Q: A phenylalanine, set between a proline and a leucine on a surface strand, marks this site on Protein U from Myxococcus xanthus. The binder is a nanobody, numbered sequentially rather than by an antibody scheme.

Target: ATATANLNVTANVGGACSIGSGAGGGTLNFGTYDPVVVNSALGVDLFGTGSLSVQCTLLSTAVITLGQGLYPAAGSTAAVPLRRMRNAASTDYLSYFLYMDVTRLIAWGNTSGTGLPFLGLGLPVPVQVYGTVPRGQNVPSGTYNDTVVATITF

Starting nanobody: QLQLVESGGGLVQAGGSLRLSCTASGSNDISGWFRQGPGKEREFVAVINKLQGLTYYVDSVKGRFTISRDNAKNTLYLQMNSLKSEDTAVYYCAAIARRNEAKIYWGKGTRVTVSS

Co-folded model of the target and the binder:
């Protein structure tokens, strides 16, 4: 003889996201800015690209925002950041911009309306950060740095 | 309200090709294709983020399927080549309209049947 019973098995899956470094270990390195010739007022802008690795639960939606950095210029806001890198040895600054699109037309801000929308696929997805250091900045030599906080809101 | 209308499904022999289209009623930055086969859960097939110019594919379709968009027509495409019987499913178009409350909009689906 045989006896049976049903077991009701349930689980809950909460939406979740993680954000971390992409290729390049979380660094956007513009390389060398030449204020005298290549990146002078009569020259060209300096471009760079950084990468983030983003993973969200399948079908979840999120927005990725970028902070104003450590050294924002006067008038900088979360929606319209005016980002600067600072000389490691002085109080000199090099202005730069971060964009969410490959054509560098849409600035990457720190509000929901100025961040990058994101759709979770359940696996890590590379996300590019497109950077520009405008030509024609008269700045002393040295290494210029900034730190920008990337935040994913879901 | 973003409305999505799929077309292009049908019956095709294994090894054949189909192109699916999805016309959106308005602009969107993220869109993609999902499918649900008989007795299976819905899975993502391909997603495109137009801002980043990046596309993503489930491993089973890489090299065979290509997602693209025509932004002037608000139309999303899925070119499906080298079709296999495992590709038989209802294919759904999806898109995100960004608002205070993020929401995924879905089409009604278009059926693709791959005969062996």
């Amino acid at each position: 003889a045989t006896a049976t019973a049903n077991l009701n098995v349930t689980a809950n899956v909460g939406g979740a996201c993680s954000i971390g470094s992409g290729a390049g270990g979380g660094t956007l390195n513009f390389g060398t800015y030449d204020p005298v010739v290549v990146n002078s007022a009569l020259g060209v802008d300096l471009f760079g690209t950084g990468s983030l690795s983003v993973q969200c639960t399948l079908l979840s939606t999120a927005v990725i925002t970028l902070g104003q950095g450590l050294y924002p210029a006067a008038g900088s806001t979360a929606a319209v950041p005016l980002r600067r890198m600072r000389n490691a040895a002085s109080t000199d600054y090099l202005s730069y911009f971060l964009y969410m699109d490959v054509t560098r037309l849409i600035a990457w801000g720190n509000t929901s309306g100025t961040g990058l929308p994101f759709l979770g696929l359940g696996l890590p997805v590379p996300v590019q950060v497109y950077g520009t250091v405008p030509r024609g900045q008269n700045v002393p030599s040295g290494t210029y740095n900034d730190t920008v906080v990337a935040t994913i809101t879901f | 309200q973003l409305q999505l209308v799929e077309s292009g499904g049908g019956l095709v022999q294994a090894g054949g090709s189909l192109r699916l289209s999805c016309t959106a009623s308005g602009s969107n930055d993220i869109s993609g294709w999902f499918r649900q086969g008989p007795g299976k859960e819905r899975e993502f097939v391909a997603v495109i983020n137009k801002l980043q110019g990046l596309t993503y594919y489930v491993d089973s379709v890489k090299g065979r399927f290509t997602i693209s968009r025509d932004n002037a027509k608000n139309t999303l495409y899925l070119q499906m080549n080298s079709l296999k019987s495992e590709d038989t499913a209802v294919y759904y178009c999806a898109a995100i309209a960004r608002r205070n409350e993020a929401k995924i909009y879905w089409g009604k689906g278009t059926r693709v049947t791959v005969s062996s």

How are the edits judged?

A: Structures and outcomes alike are computed, not measured, with each edit's effect inferred from how a model rates the predicted interface.

Q: Binder A102, in CDR3, rests against target T61. What does A102->V do to predicted binding?

A: Improvement. Valine keeps T61 and reaches target V63 and P117, while binder R98 gains hydrogen bonds to the target backbone at G113 and G115. A little more nonpolar bulk probably fills space between the strands. This design becomes the current lead.

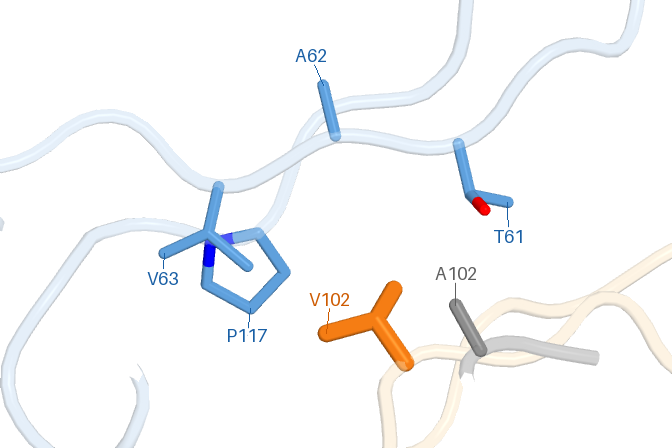
A102->V beside target T61, V63 and P117, with the old side chain gray, the new one orange and target residues blue. Here and below, any dashes link polar atoms that lie close in one sampled model; the discussion ignores those that don't recur across predictions.

Q: In CDR1, binder D29 has no steady contact, and I30 only grazes target P117, F118 and L119. Is D29->Y with I30->W positive, negative or null for predicted affinity?

A: Positive, most likely. Y29 lies against target P117, while W30 hydrogen-bonds to that proline's backbone and covers F118, L119 and V125. Aromatic rings plausibly suit this hydrophobic patch, though neither edit can be credited alone. Both join the current lead.

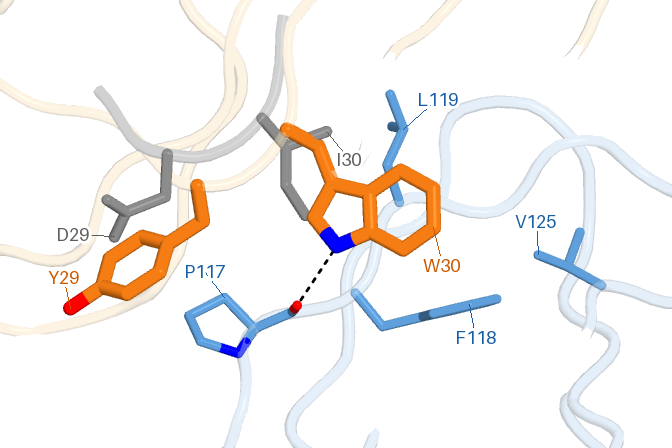
D29->Y and I30->W with target P117, F118, L119 and V125.

Q: Given that backbone bond and hydrophobic coverage, is binder W30->Y neutral for binding?

A: Yes, it is predicted to be about neutral. Tyrosine still meets target P117, F118 and L119, without the hydrogen bond or V125, so those extras seem dispensable. The current lead keeps W30.

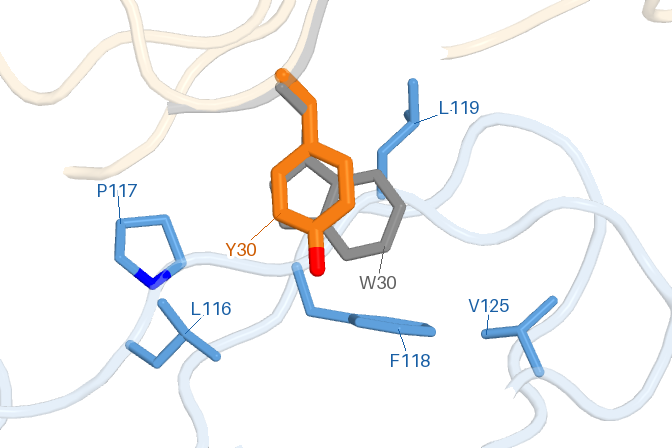
W30->Y with target P117, F118, L119 and V125.

Q: Binder V102 touches target T61 and P117, and its backbone hydrogen-bonds to T61. What verdict describes the modelled effect of V102->I?

A: Decline. Isoleucine touches both residues, but the backbone bond goes, as do binder R98's bonds to target G113 and G115. Since valine beats both alanine and isoleucine, the space probably fits an intermediate size. Valine stays.

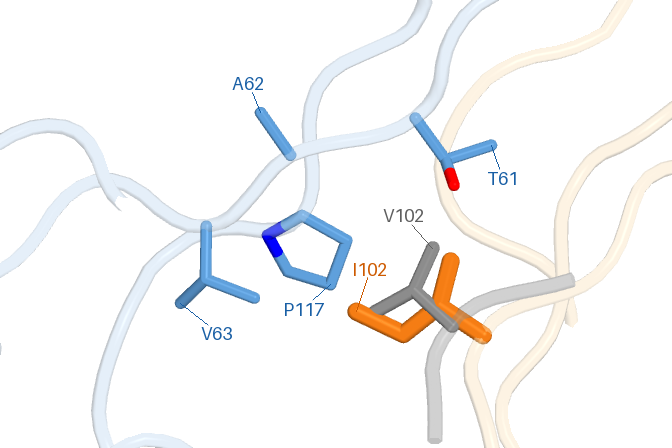
V102->I with target T61, A62, V63 and P117.

Q: Back to binder W30, which spans target P117 to L119 and V125. How does W30->L rate for expected affinity?

A: Null, most likely. Leucine contacts only target L119, yet does about as well. The position appears tolerant of different hydrophobic side chains, which hints, without proving it, that binder Y29 matters in the earlier pair. W30 remains.

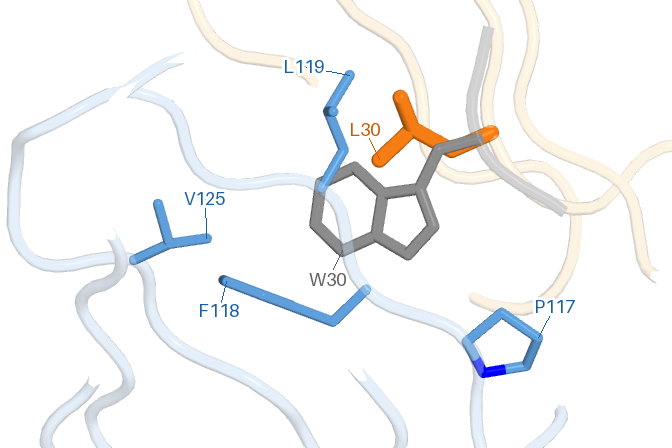
W30->L with target P117, F118, L119 and V125.

Q: Binder R98, in CDR3, hydrogen-bonds to the target loop's backbone at S112, G113 and G115, and leans on G113 and P117. Is R98->I neutral?

A: No, it is predicted to be slightly detrimental. Isoleucine retains only P117. Its side chain cannot donate hydrogen bonds, and the small cost suggests those bonds help modestly. R98 is kept.

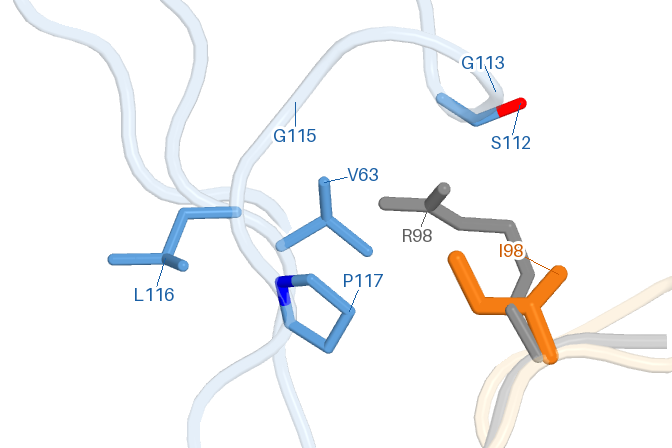
R98->I with target S112, G113, G115 and P117.

Q: Binder Q52, in CDR2, bonds to the backbone of target M100 and Q128 and sits against Q128 and Y130. What is the consequence of Q52->E together with R98->K, at that loop-binding arginine?

A: A large predicted decline. The model no longer places the binder with confidence, so there are no new contacts to interpret. Glutamate cannot donate to backbone carbonyls and adds a negative charge, while lysine lacks arginine's broad bonding group. Either or both could be responsible, and neither is carried forward.

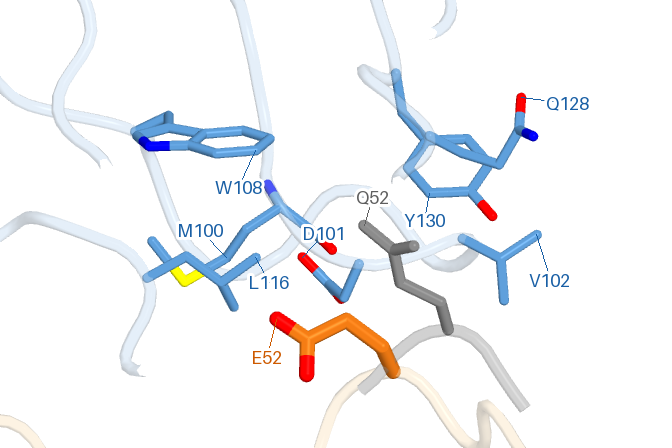
Q52->E with target M100, D101, Q128 and Y130.

Q: Binder I96, in CDR3, lies on target P117, F118 and L119. Rate I96->Y for predicted affinity.

A: Negative, most likely. Tyrosine keeps those contacts, adds target T61 and bonds to the backbone of A62. However, binder W30 loses target V125, binder L54 loses target Q128, and binder R98 loses its bond to target S112. The ring may nudge the rest of the interface out of place. I96 stays.

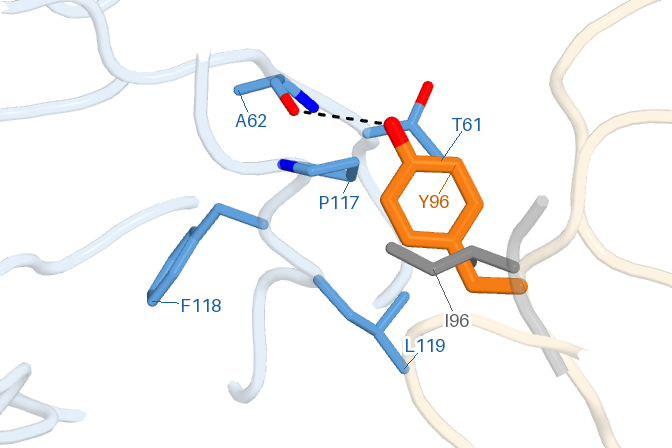
I96->Y with target T61, A62, P117, F118 and L119.

Q: Binder Y56, at the end of CDR2, touches target L121, V125 and P126 and bonds to the P126 backbone. Is Y56->P neutral?

A: No, it is strongly detrimental in the prediction. Proline reaches only L121, and binder W30 slips off target F118 and V125, despite some gains elsewhere. Losing the aromatic ring and hydroxyl probably hurts, and proline may also distort the binder's strand. Y56 is retained.

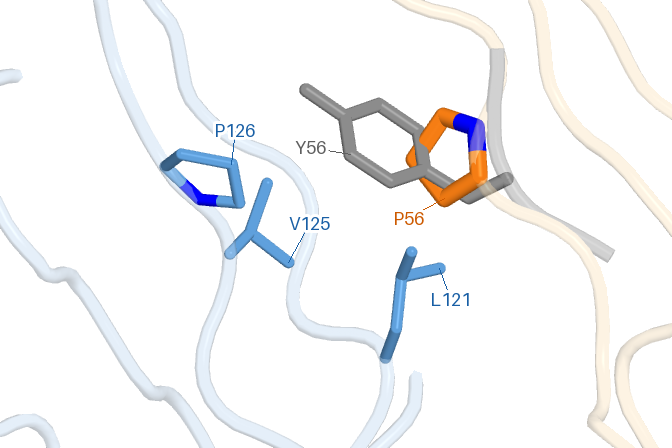
Y56->P with target L121, V125 and P126.

Q: Binder L51, in CDR2, nestles against target M100, D101 and I106 and pairs backbone to backbone with target V102. A verdict on the predicted effect of L51->M?

A: Decline. Methionine makes the same contacts, so they do not explain it. Farther off, binder R99 gains contacts while binder I96 loses target P117 and F118, so the longer, more flexible chain may shift the pose. L51 stays.

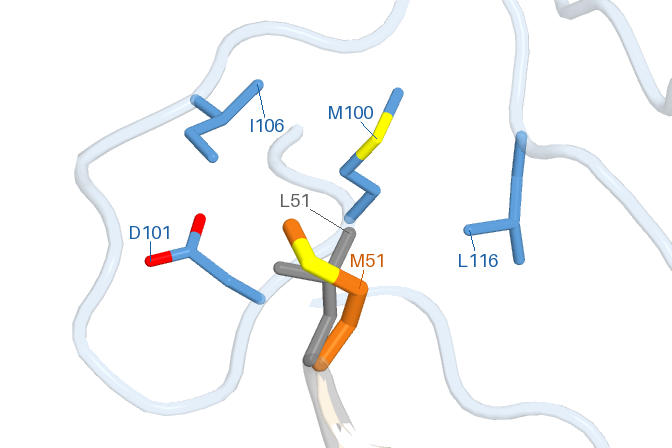
L51->M with target M100, D101, I106 and L116.

Q: Returning to binder I96, which sits on target P117, F118 and L119, is I96->W positive, negative or null for predicted affinity?

A: Negative, most likely, and by a wide margin. Tryptophan touches the same residues, but binder W30 loses target L119 and V125, and binder R98 loses its bond to target G113. As with tyrosine, the ring probably crowds its neighbours, and the larger ring costs more. The current lead keeps I96.

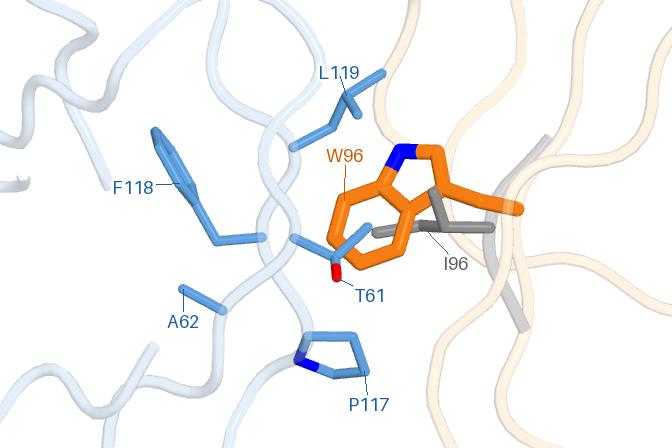
I96->W with target T61, A62, P117, F118 and L119.

Q: Binder Q52 bridges the backbone of target M100 and Q128. Is Q52->S, by itself, neutral?

A: Yes, about neutral for modelled binding. Serine only brushes target V102 and Y130, so glutamine's bonds appear unnecessary. If glutamate contributes to the earlier decline, its charge is a likelier cause than the lost bonds. Q52 remains.

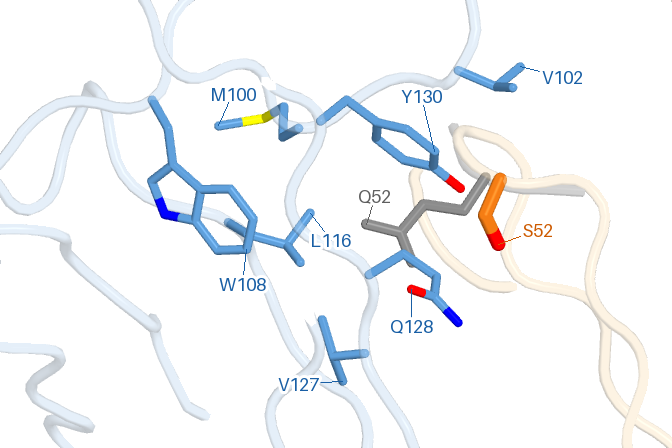
Q52->S with target M100, V102, Q128 and Y130.

Q: Binder A97, in CDR3, makes no lasting contact with the target. What is the predicted consequence of A97->V?

A: Improvement, though slight. Valine has no consistent target contact either, so contacts do not explain the gain. Its branched side chain might steady the loop between binder I96 and R98. This design becomes the current lead.

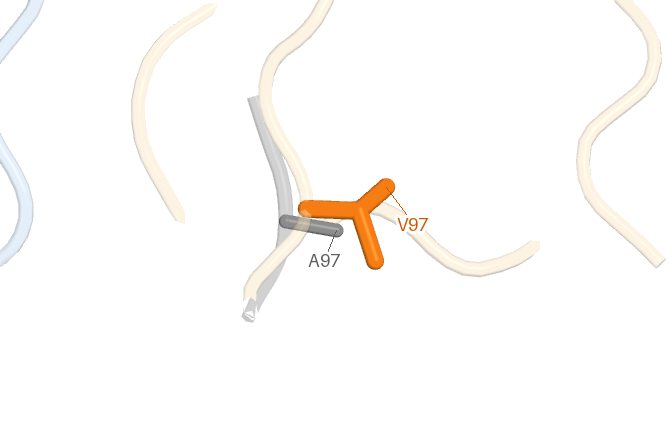
A97->V, with no target residue near enough to be drawn.

Q: Binder I104, near the end of CDR3, rests on target L59, T61 and L119. How does I104->L rate for expected affinity?

A: Null, most likely. Leucine keeps L59 and L119 but loses T61, and binder V102's backbone bond to that threonine also goes. Covering the two target leucines with a similarly sized hydrophobic side chain seems to suffice. I104 stays.

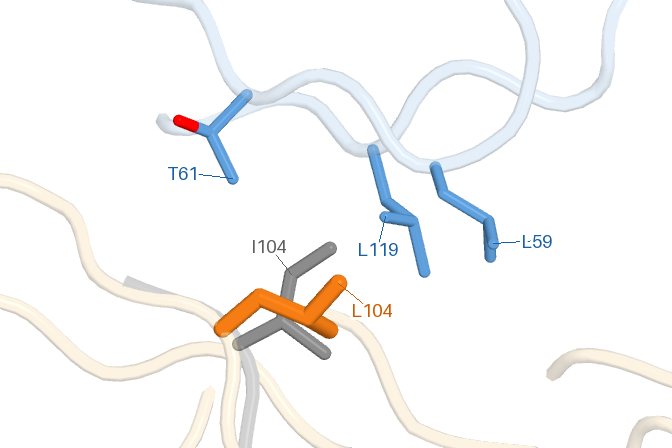
I104->L with target L59, T61 and L119.

Q: Which design is best overall?

A: The one carrying D29->Y, I30->W, A97->V and A102->V. It is predicted to bind far better than the starting nanobody, with a confidently modelled interface.

Final nanobody: QLQLVESGGGLVQAGGSLRLSCTASGSNYWSGWFRQGPGKEREFVAVINKLQGLTYYVDSVKGRFTISRDNAKNTLYLQMNSLKSEDTAVYYCAAIVRRNEVKIYWGKGTRVTVSS

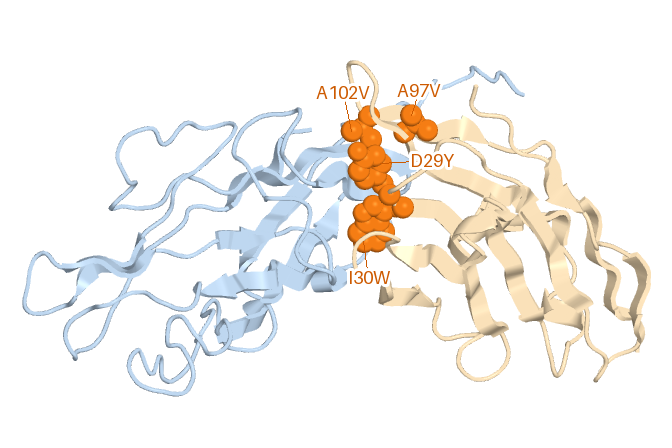
The whole final complex, with the target pale blue, the binder pale orange and the side chains that differ from the start as orange spheres.

Q: What does this target want from a binder?

A: The predictions favor well-fitted hydrophobic coverage of target P117, F118 and L119 and the neighbouring L59 and T61. On the binder, that means isoleucine at 96, valine at 102, and Y29 paired with tryptophan, tyrosine or leucine at 30. Either isoleucine or leucine serves at 104.

Around that core, they favor binder L51 against target M100 and D101, and binder Y56 against target V125 and P126. Binder R98, bonding to the target loop's backbone, and binder V97 each help slightly, while position 52 accepts uncharged, polar glutamine or serine.

They disfavor large aromatic rings at binder position 96, isoleucine at 102, methionine at 51, proline at 56, and glutamate at 52 combined with lysine at 98. Added contacts at one position seem a poor trade when they displace the neighbours.